The target is a type II toxin-antitoxin system RelE/ParE family toxin from a Chloroflexia bacterium.

Target sequence: MMSNIEFRVSPRAEQDLAAIRNYTRKTWGTGQEDAYALVIRNAFGRIQAFPEIGRRVSEQRPTVHELVLEYPTIVYQYAANTVTILRIVNPRRRRKH

Starting nanobody, numbered sequentially along its chain: QVQLQESGGGLVQAGGSLRLSCTTSGLRLIRYTLSWFRQAPGEEREFVGAINWLLGTTDYADSVKGRFTISRDNAKNTFYLQMNSLKTEDTAVYYCAALGFLGGYRVEDVKYWGQGTQVTVSS

Co-folded model of the target and the binder:
């Protein structure tokens, strides 16, 4: 059984992704939008293959993890053989260098 | 209720092109990977290609890479299979299908099937 984990994307994460895709397309064009989508797809695949790959957010929410990449951070829940993507957030940009 | 309906099949000469359409209803498409499978006489259904609706990313079987392209029209809840440089071995019934968001591409992973459309490639 290679994978039997149910994989879902929350309405808020859908909104997060739509906003990032729209900004990326308008700023850098469809080529960069497509490249970003592949980064996300790869990250989702890593989570599906190893659902505890992300660090736990807190002891109070033990099923919630985050996978921190350069662009983005993916917040997800893993419980009952189900991964739910909760948020897709870009790291805050510092105005230095 | 979920419905997937293919159209655009037909007879075409080898080297030719054909575009299939799959119109969907009853699905929140951004929660699925939409796909094409095909079945030649006497064979099992085989994966042809897929598009993750939310991400827009595509994947293709090796036998069709570079010849077939999947695209979509969000406004019409429709996705397409553009088949170029067709070969006689592409002759099959083509099915659109809905897979889980990041499900595998095996027949047993399919959640919903279309009815199928015949593509015949003559030499």
């Amino acid at each position: 059984m290679m994978s039997n984990i149910e994989f879902r994307v929350s309405p808020r994460a859908e909104q997060d992704l739509a906003a990032i895709r729209n900004y990326t397309r308008k700023t850098w064009g469809t080529g960069q939008e497509d490249a970003y989508a592949l980064v996300i797809r790869n990250a989702f695949g890593r989570i599906q293959a190893f659902p505890e790959i992300g660090r736990r957010v807190s002891e109070q929410r033990p099923t919630v993890h985050e996978l921190v990449l350069e662009y983005p951070t993916i917040v997800y829940q893993y419980a009952a053989n189900t991964v739910t993507i909760l948020r897709i957030v870009n790291p805050r940009r510092r105005r230095k260098h | 209720q979920v419905q997937l309906q293919e159209s655009g099949g037909g007879l075409v000469q080898a080297g030719g092109s054909l575009r299939l359409s799959c119109t969907t209803s009853g699905l929140r498409l951004i929660r699925y990977t939409l796909s094409w499978f095909r079945q030649a006489p006497g064979e099992e259904r085989e994966f042809v290609g897929a598009i993750n609706w939310l991400l827009g990313t595509t994947d293709y079987a090796d036998s069709v890479k570079g010849r077939f392209t999947i695209s979509r029209d969000n406004a019409k809840n429709t996705f397409y299979l553009q088949m170029n440089s067709l070969k006689t071995e592409d002759t099959a019934v083509y099915y659109c299908a809905a897979l889980g968001f990041l499900g595998g591409y095996r027949v047993e992973d399919v959640k919903y099937w279309g009815q199928g459309t015949q593509v015949t490639v003559s030499s």

All structures and binding outcomes described here are computed predictions, not measurements.

## Design 1

What does Leu54Glu/Leu55Glu/Leu102Val do in the binder's CDR2 and CDR3 loops? Computed binding drops sharply, and no reliable complex emerges. The original CDR2 leucines cover target Val9, Leu17, Ile40 and Phe44, a greasy surface that probably suits charged glutamates poorly, though shortening Leu102 may also matter.

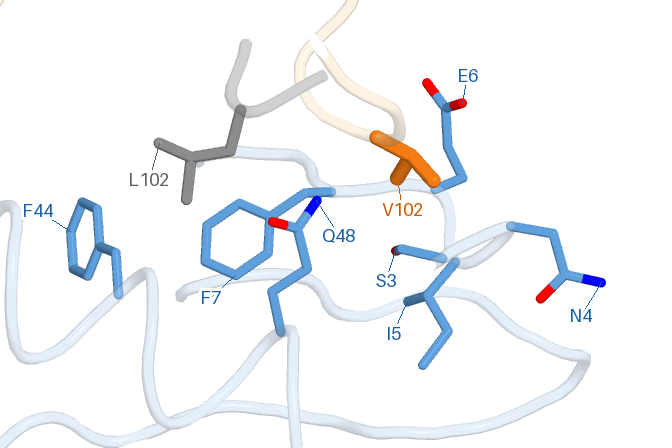
Leu102Val near target Phe7, Phe44 and Gln48, with the old side chain gray, the new one orange and target residues blue. In every panel, a dashed line is a polar contact in that particular model; the text counts only contacts that most of the models share.

## Design 2

How does Thr57Trp in CDR2 fare? It is predicted to weaken binding. Threonine rests against target Ala37, whereas tryptophan leans on target Arg41, which loses its contact with binder Leu55. The bulky ring may be competing with a useful neighbor.

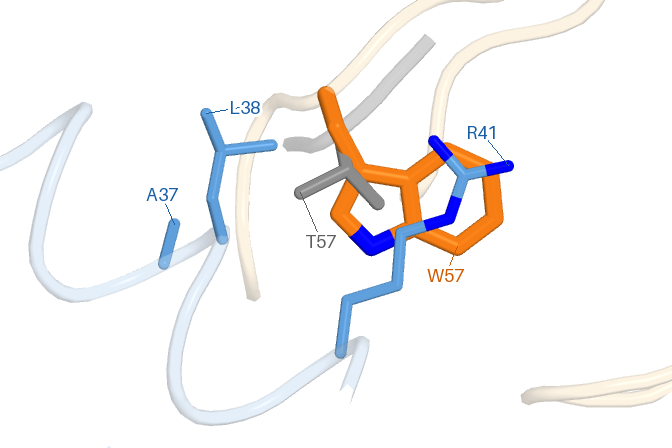
Thr57Trp beside target Ala37, Leu38 and Arg41.

## Design 3

What follows from Ile30Asn in CDR1? The design is predicted to bind more tightly and becomes the running best. Isoleucine merely lies against target Glu14, while asparagine hydrogen-bonds to it, plausibly a better match for a carboxylate. Binder Leu54 also gains contact with that glutamate.

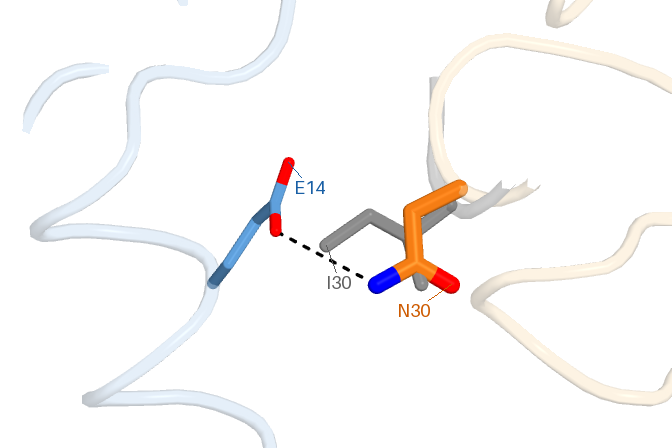
Ile30Asn beside target Glu14.

## Design 4

With Asn30 in place, what does Thr57Ala/Phe101Leu/Leu102Ala do? It is expected to reduce affinity greatly, leaving the binder's placement uncertain. All three side chains shrink, probably sacrificing Thr57's hydrogen bond to target Arg41 and CDR3's coverage of target Phe7 and Phe44.

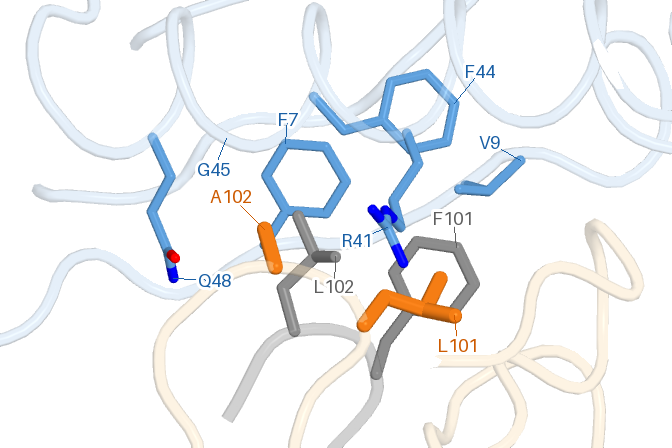
Phe101Leu/Leu102Ala with target Phe7, Val9, Phe44 and Gln48.

## Design 5

And Phe101Leu alone? This too is computed to be strongly unfavorable, with no dependable binding geometry. Phenylalanine nestles against target Phe7, Val9 and Phe44. Since leucine is also hydrophobic, the ring's size and flat shape appear to matter.

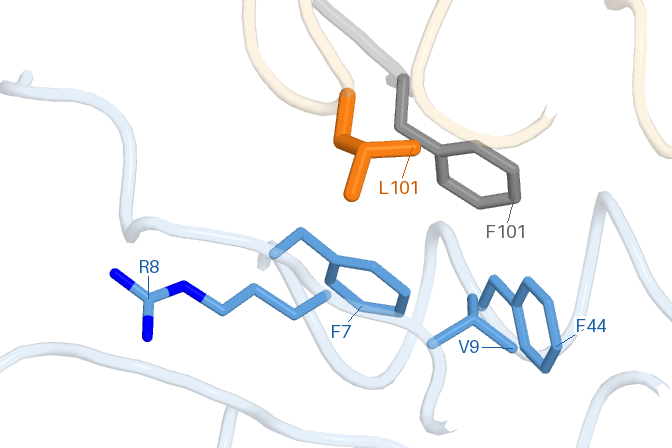
Phe101Leu with target Phe7, Val9 and Phe44.

## Design 6

Where does Arg28Thr/Asn30Arg/Leu102Met lead? Computed binding goes up, and all three replacements enter the running best. Arg30 turns the hydrogen bond with target Glu14 into a salt bridge. Flexible Met102 keeps leucine's contacts with target Phe7 and Phe44 and makes a backbone hydrogen bond to Gln48.

Binder position 28 has no lasting contact either way. Elsewhere, binder Leu54 loses its backbone hydrogen bond to target Arg21, but a potentially repulsive approach of binder Arg72 to that arginine also disappears. No single replacement can take the credit.

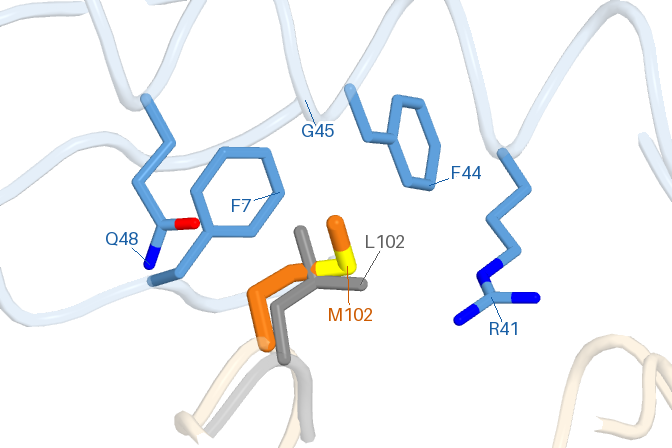
Leu102Met with target Phe7, Phe44 and Gln48.

## Design 7

What happens with Arg30Ile/Arg31Ala/Leu55Gly? The binder is predicted to bind far more weakly and cannot be placed reliably. Arg31 has no stable contact to lose, but isoleucine cannot keep the salt bridge to target Glu14, and glycine has no side chain to lay against target Arg41 and Phe44.

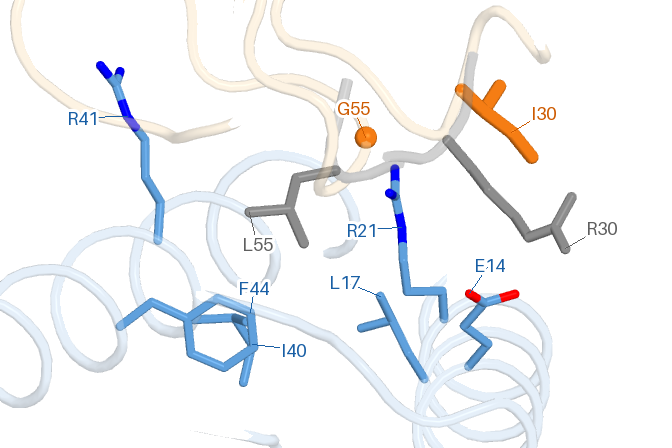
Arg30Ile/Leu55Gly with target Glu14, Arg21, Arg41 and Phe44.

## Design 8

What is the effect of Gly56Leu in CDR2? Predicted binding is essentially unchanged, so the running best stands. Leucine settles against target Arg21, which glycine only grazes, and binder Leu55 reaches target Leu17. Extra contact evidently need not bring a gain.

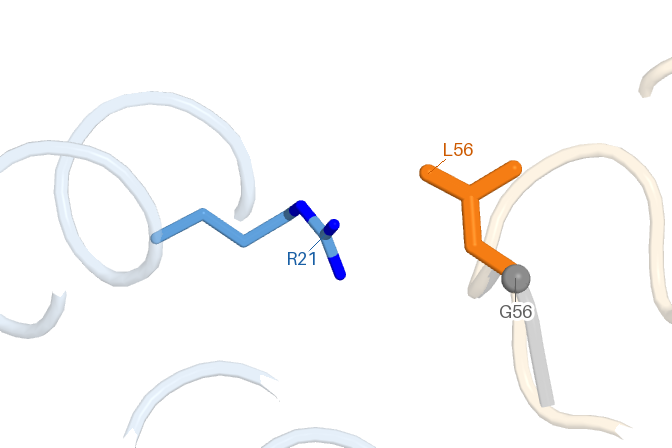
Gly56Leu beside target Arg21.

## Design 9

How does Arg30Trp/Leu55Phe/Thr57Arg compare? Computed binding falls steeply, without a trustworthy complex. Tryptophan gives up the charge pairing with target Glu14, phenylalanine may crowd leucine's site by target Phe44, and arginine brings positive charge to a position touching target Arg41. Any of these could contribute.

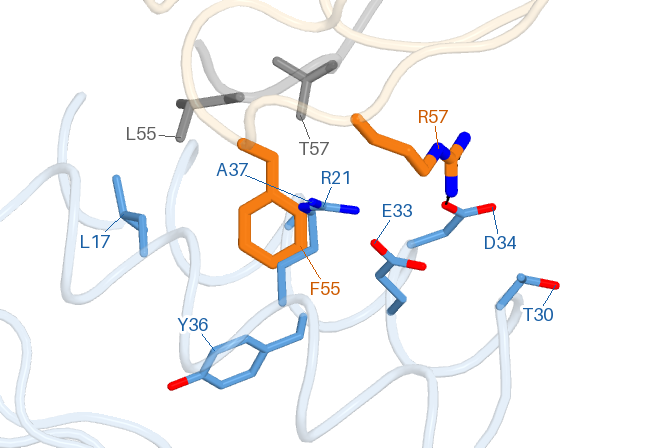
Leu55Phe/Thr57Arg with target Leu17, Arg21, Glu33 and Asp34.

## Design 10

What comes of Thr57Ala/Thr58Ser/Asp59Ser along CDR2? It is expected to reduce affinity. Alanine retains threonine's contacts with target Ala37, Leu38 and Arg41, and position 58 stays marginal. Ser59, however, loses aspartate's salt bridge to target Arg41, and binder Arg72 again approaches target Arg21, so the cost may be electrostatic.

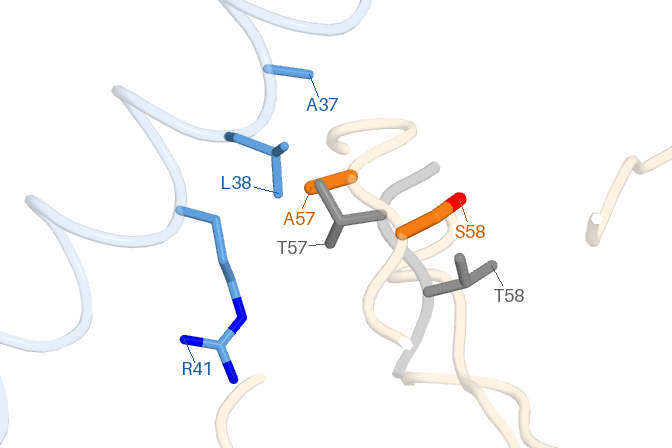
Thr57Ala/Thr58Ser with target Ala37, Leu38 and Arg41.

## Design 11

How does Thr57Trp behave on the current running best? Once more it is computed to be unfavorable. Tryptophan abandons target Ala37 and Leu38 and touches only Arg41, while binder Leu55 exchanges that arginine for target Leu17.

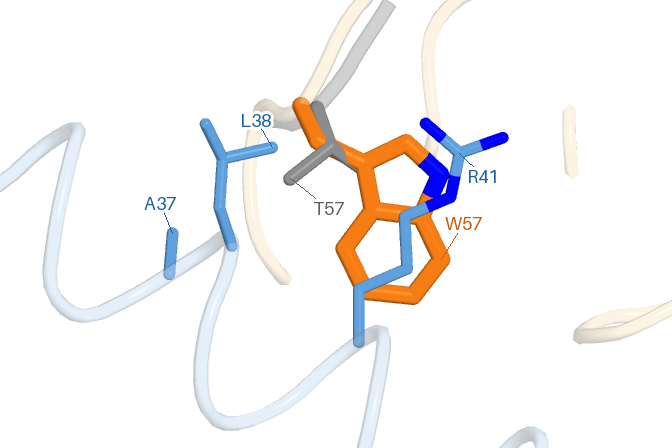
Thr57Trp near target Ala37, Leu38 and Arg41.

## Design 12

What about Leu55Asp/Gly56Asn/Phe101Leu? It is predicted to weaken binding severely, and the docking is uncertain. Phe101Leu has that effect alone, and aspartate probably adds a penalty by putting charge where leucine meets target Phe44. Asparagine's part cannot be separated.

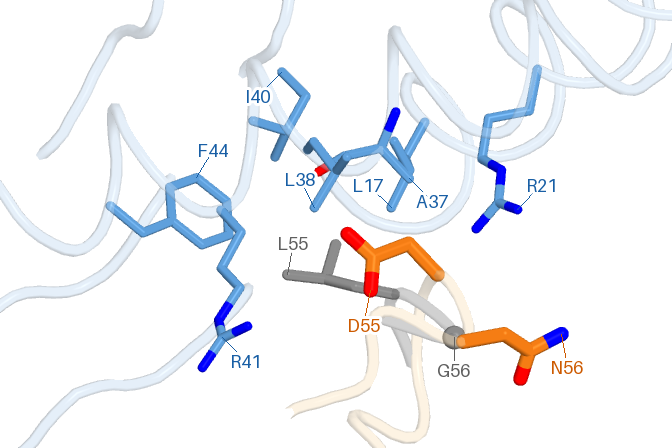
Leu55Asp/Gly56Asn with target Arg21, Ile40, Arg41 and Phe44.

## Design 13

Which way does Leu55Glu move binding on its own? Computed binding goes far down, with no settled arrangement of the partners. Leucine contacts target Arg41 and makes a backbone hydrogen bond to Arg21, so an acid might look attractive. But it also covers target Phe44, and burying a carboxylate there probably costs more than the nearby arginines repay.

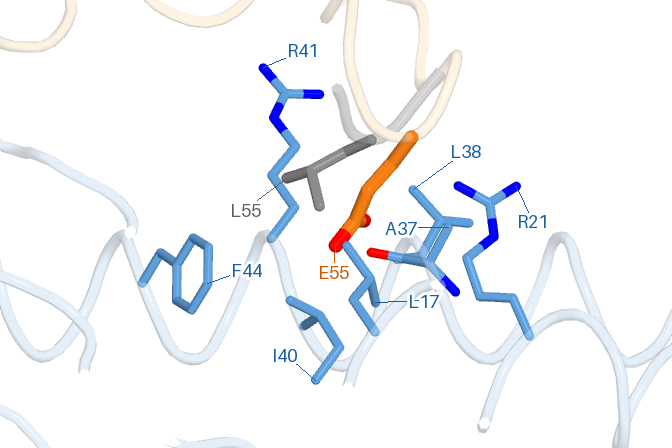
Leu55Glu with target Leu17, Arg21, Arg41 and Phe44.

## Design 14

What results from Arg31Asp/Thr58Trp/Tyr105Glu, spanning all three CDR loops? Affinity is expected to fall greatly, and no credible complex forms. Tyr105, a hydrogen-bond partner of target Arg41, is removed, while Asp31 might repel target Glu14 and Trp58 adds bulk at the rim. The contacts cannot single out a cause.

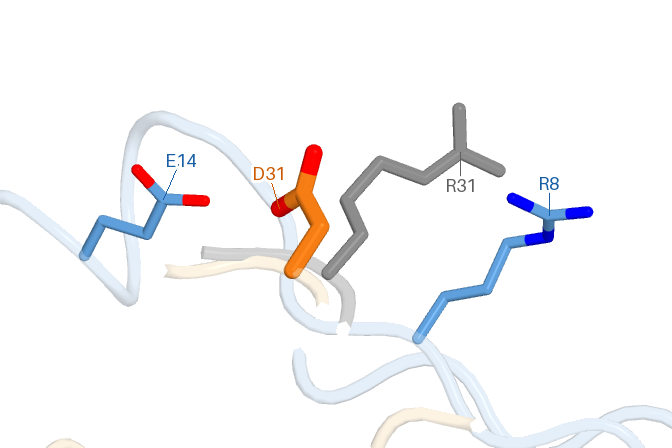
Arg31Asp with target Arg8 and Glu14.

## Design 15

How does the binder respond to Gly56Asp/Phe101Trp/Tyr105Asp? It is predicted to bind much more weakly, in no well-defined position. Tryptophan may be too large for phenylalanine's place against target Phe7, Val9 and Phe44. However, the design also replaces a flexible glycine and the tyrosine bonded to target Arg41.

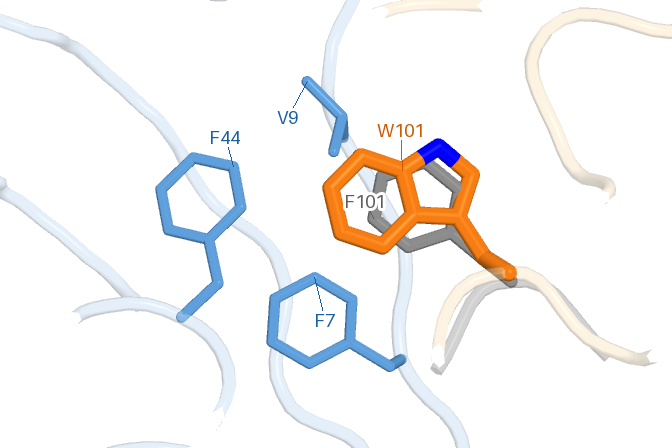
Phe101Trp with target Phe7, Val9 and Phe44.

## Design 16

What does Arg30Lys/Gly56Ser/Phe101Ile bring? Computed binding goes down. Lysine keeps the charge but only brushes target Glu14, and serine, like glycine, hardly reaches target Arg21. Isoleucine holds target Phe7 while losing Val9 and Phe44, again suggesting that an aliphatic chain cannot match the ring.

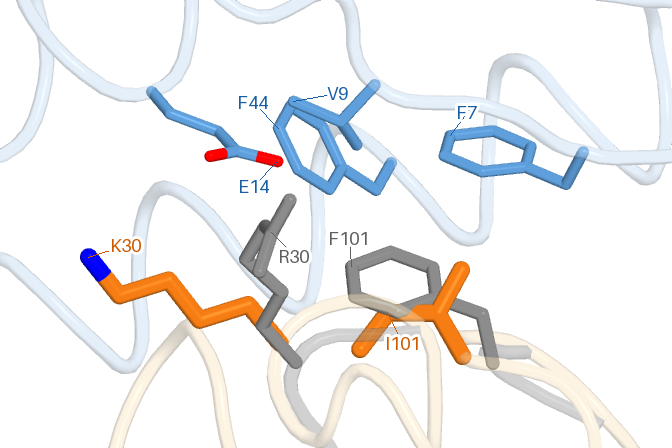
Arg30Lys/Phe101Ile with target Phe7, Val9, Glu14 and Phe44.

## Design 17

How does Leu54Phe/Gly56Ala/Asp59Ile turn out? It is computed to be highly unfavorable, leaving the interface unresolved. Phenylalanine may not fit where leucine meets target Val9, Glu14 and Leu17, and isoleucine cannot reproduce aspartate's salt bridge to target Arg41.

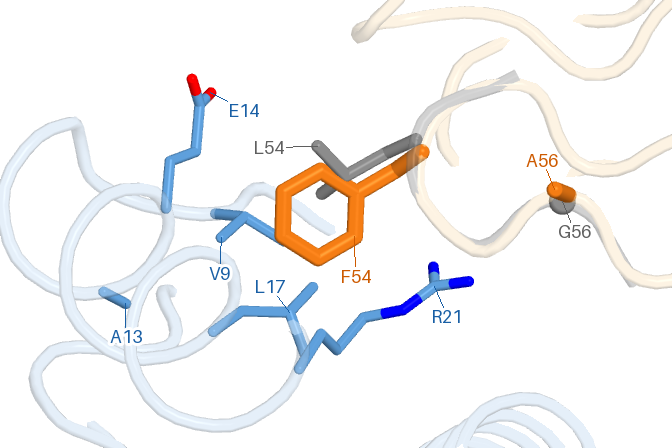
Leu54Phe/Gly56Ala with target Val9, Glu14, Leu17 and Arg21.

## Design 18

What happens when Arg30Asn/Gly56Leu/Thr57Trp come together? The combination is predicted to strengthen binding and becomes the running best. Asn30 hydrogen-bonds to target Glu14, while binder Arg31 takes over the salt bridge and lies against target Pro11. Leu56 spans target Arg21, Glu33 and Ala37, and Trp57 rests on target Arg41.

A backbone hydrogen bond to target Arg21 passes from binder Leu55 to Trp53. Binder Leu54 lets go of target Val9, and binder Tyr105 loses its bond to target Arg41. Alone, Gly56Leu is predicted to be neutral and Thr57Trp unfavorable. Perhaps leucine now covers the surface that tryptophan vacates, though the change at position 30 may contribute as well.

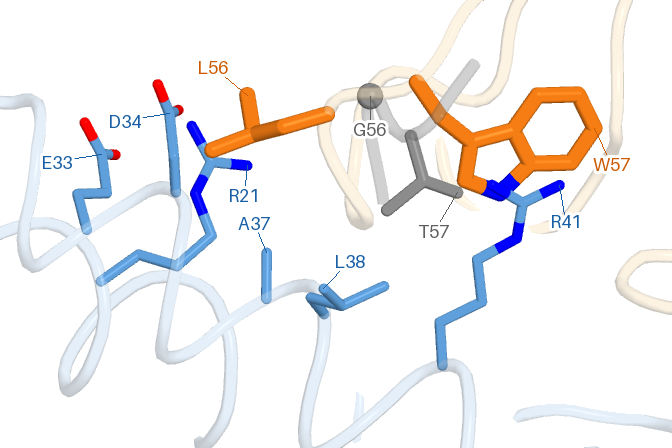
Gly56Leu/Thr57Trp with target Arg21, Glu33, Ala37 and Arg41.

## What the predictions favor

Design 18 is the overall best. It carries Arg28Thr/Ile30Asn/Gly56Leu/Thr57Trp/Leu102Met and is predicted to bind far more tightly than the starting nanobody.

Its sequence: QVQLQESGGGLVQAGGSLRLSCTTSGLTLNRYTLSWFRQAPGEEREFVGAINWLLLWTDYADSVKGRFTISRDNAKNTFYLQMNSLKTEDTAVYYCAALGFMGGYRVEDVKYWGQGTQVTVSS

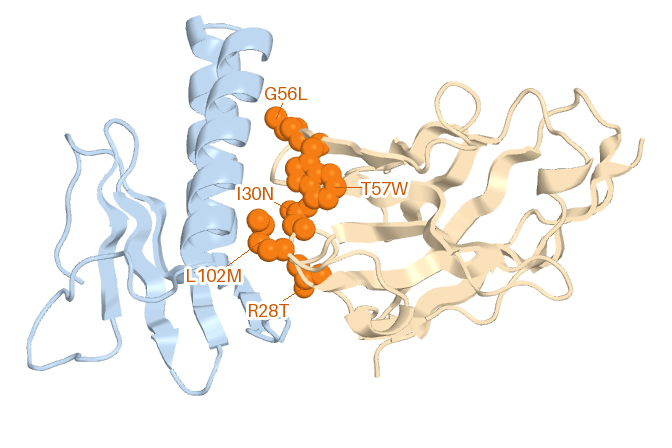
The final complex, with the target pale blue, the binder pale orange and side chains that differ from the start as orange spheres.

The predictions favor a hydrophobic core with closely matched shapes. In CDR3, that means phenylalanine at 101 and methionine or leucine at 102, against target Phe7 and Phe44. In CDR2, it means leucines at 54 and 55 over target Leu17, Ile40 and Phe44, with Leu56 and Trp57 best introduced together.

Around this core, they favor polar partners. Binder Asn30 and Arg31 engage target Glu14, backbone hydrogen bonds link CDR2 to target Arg21, and binder Lys111 pairs with target Glu6.

The predictions argue most directly against an acid at binder position 55, leucine at 101 and tryptophan at 57 on its own. Other replacements of Leu54, Leu55 or Phe101, and removal of Asp59 or Tyr105, also look risky, though that evidence comes only from designs with several changes.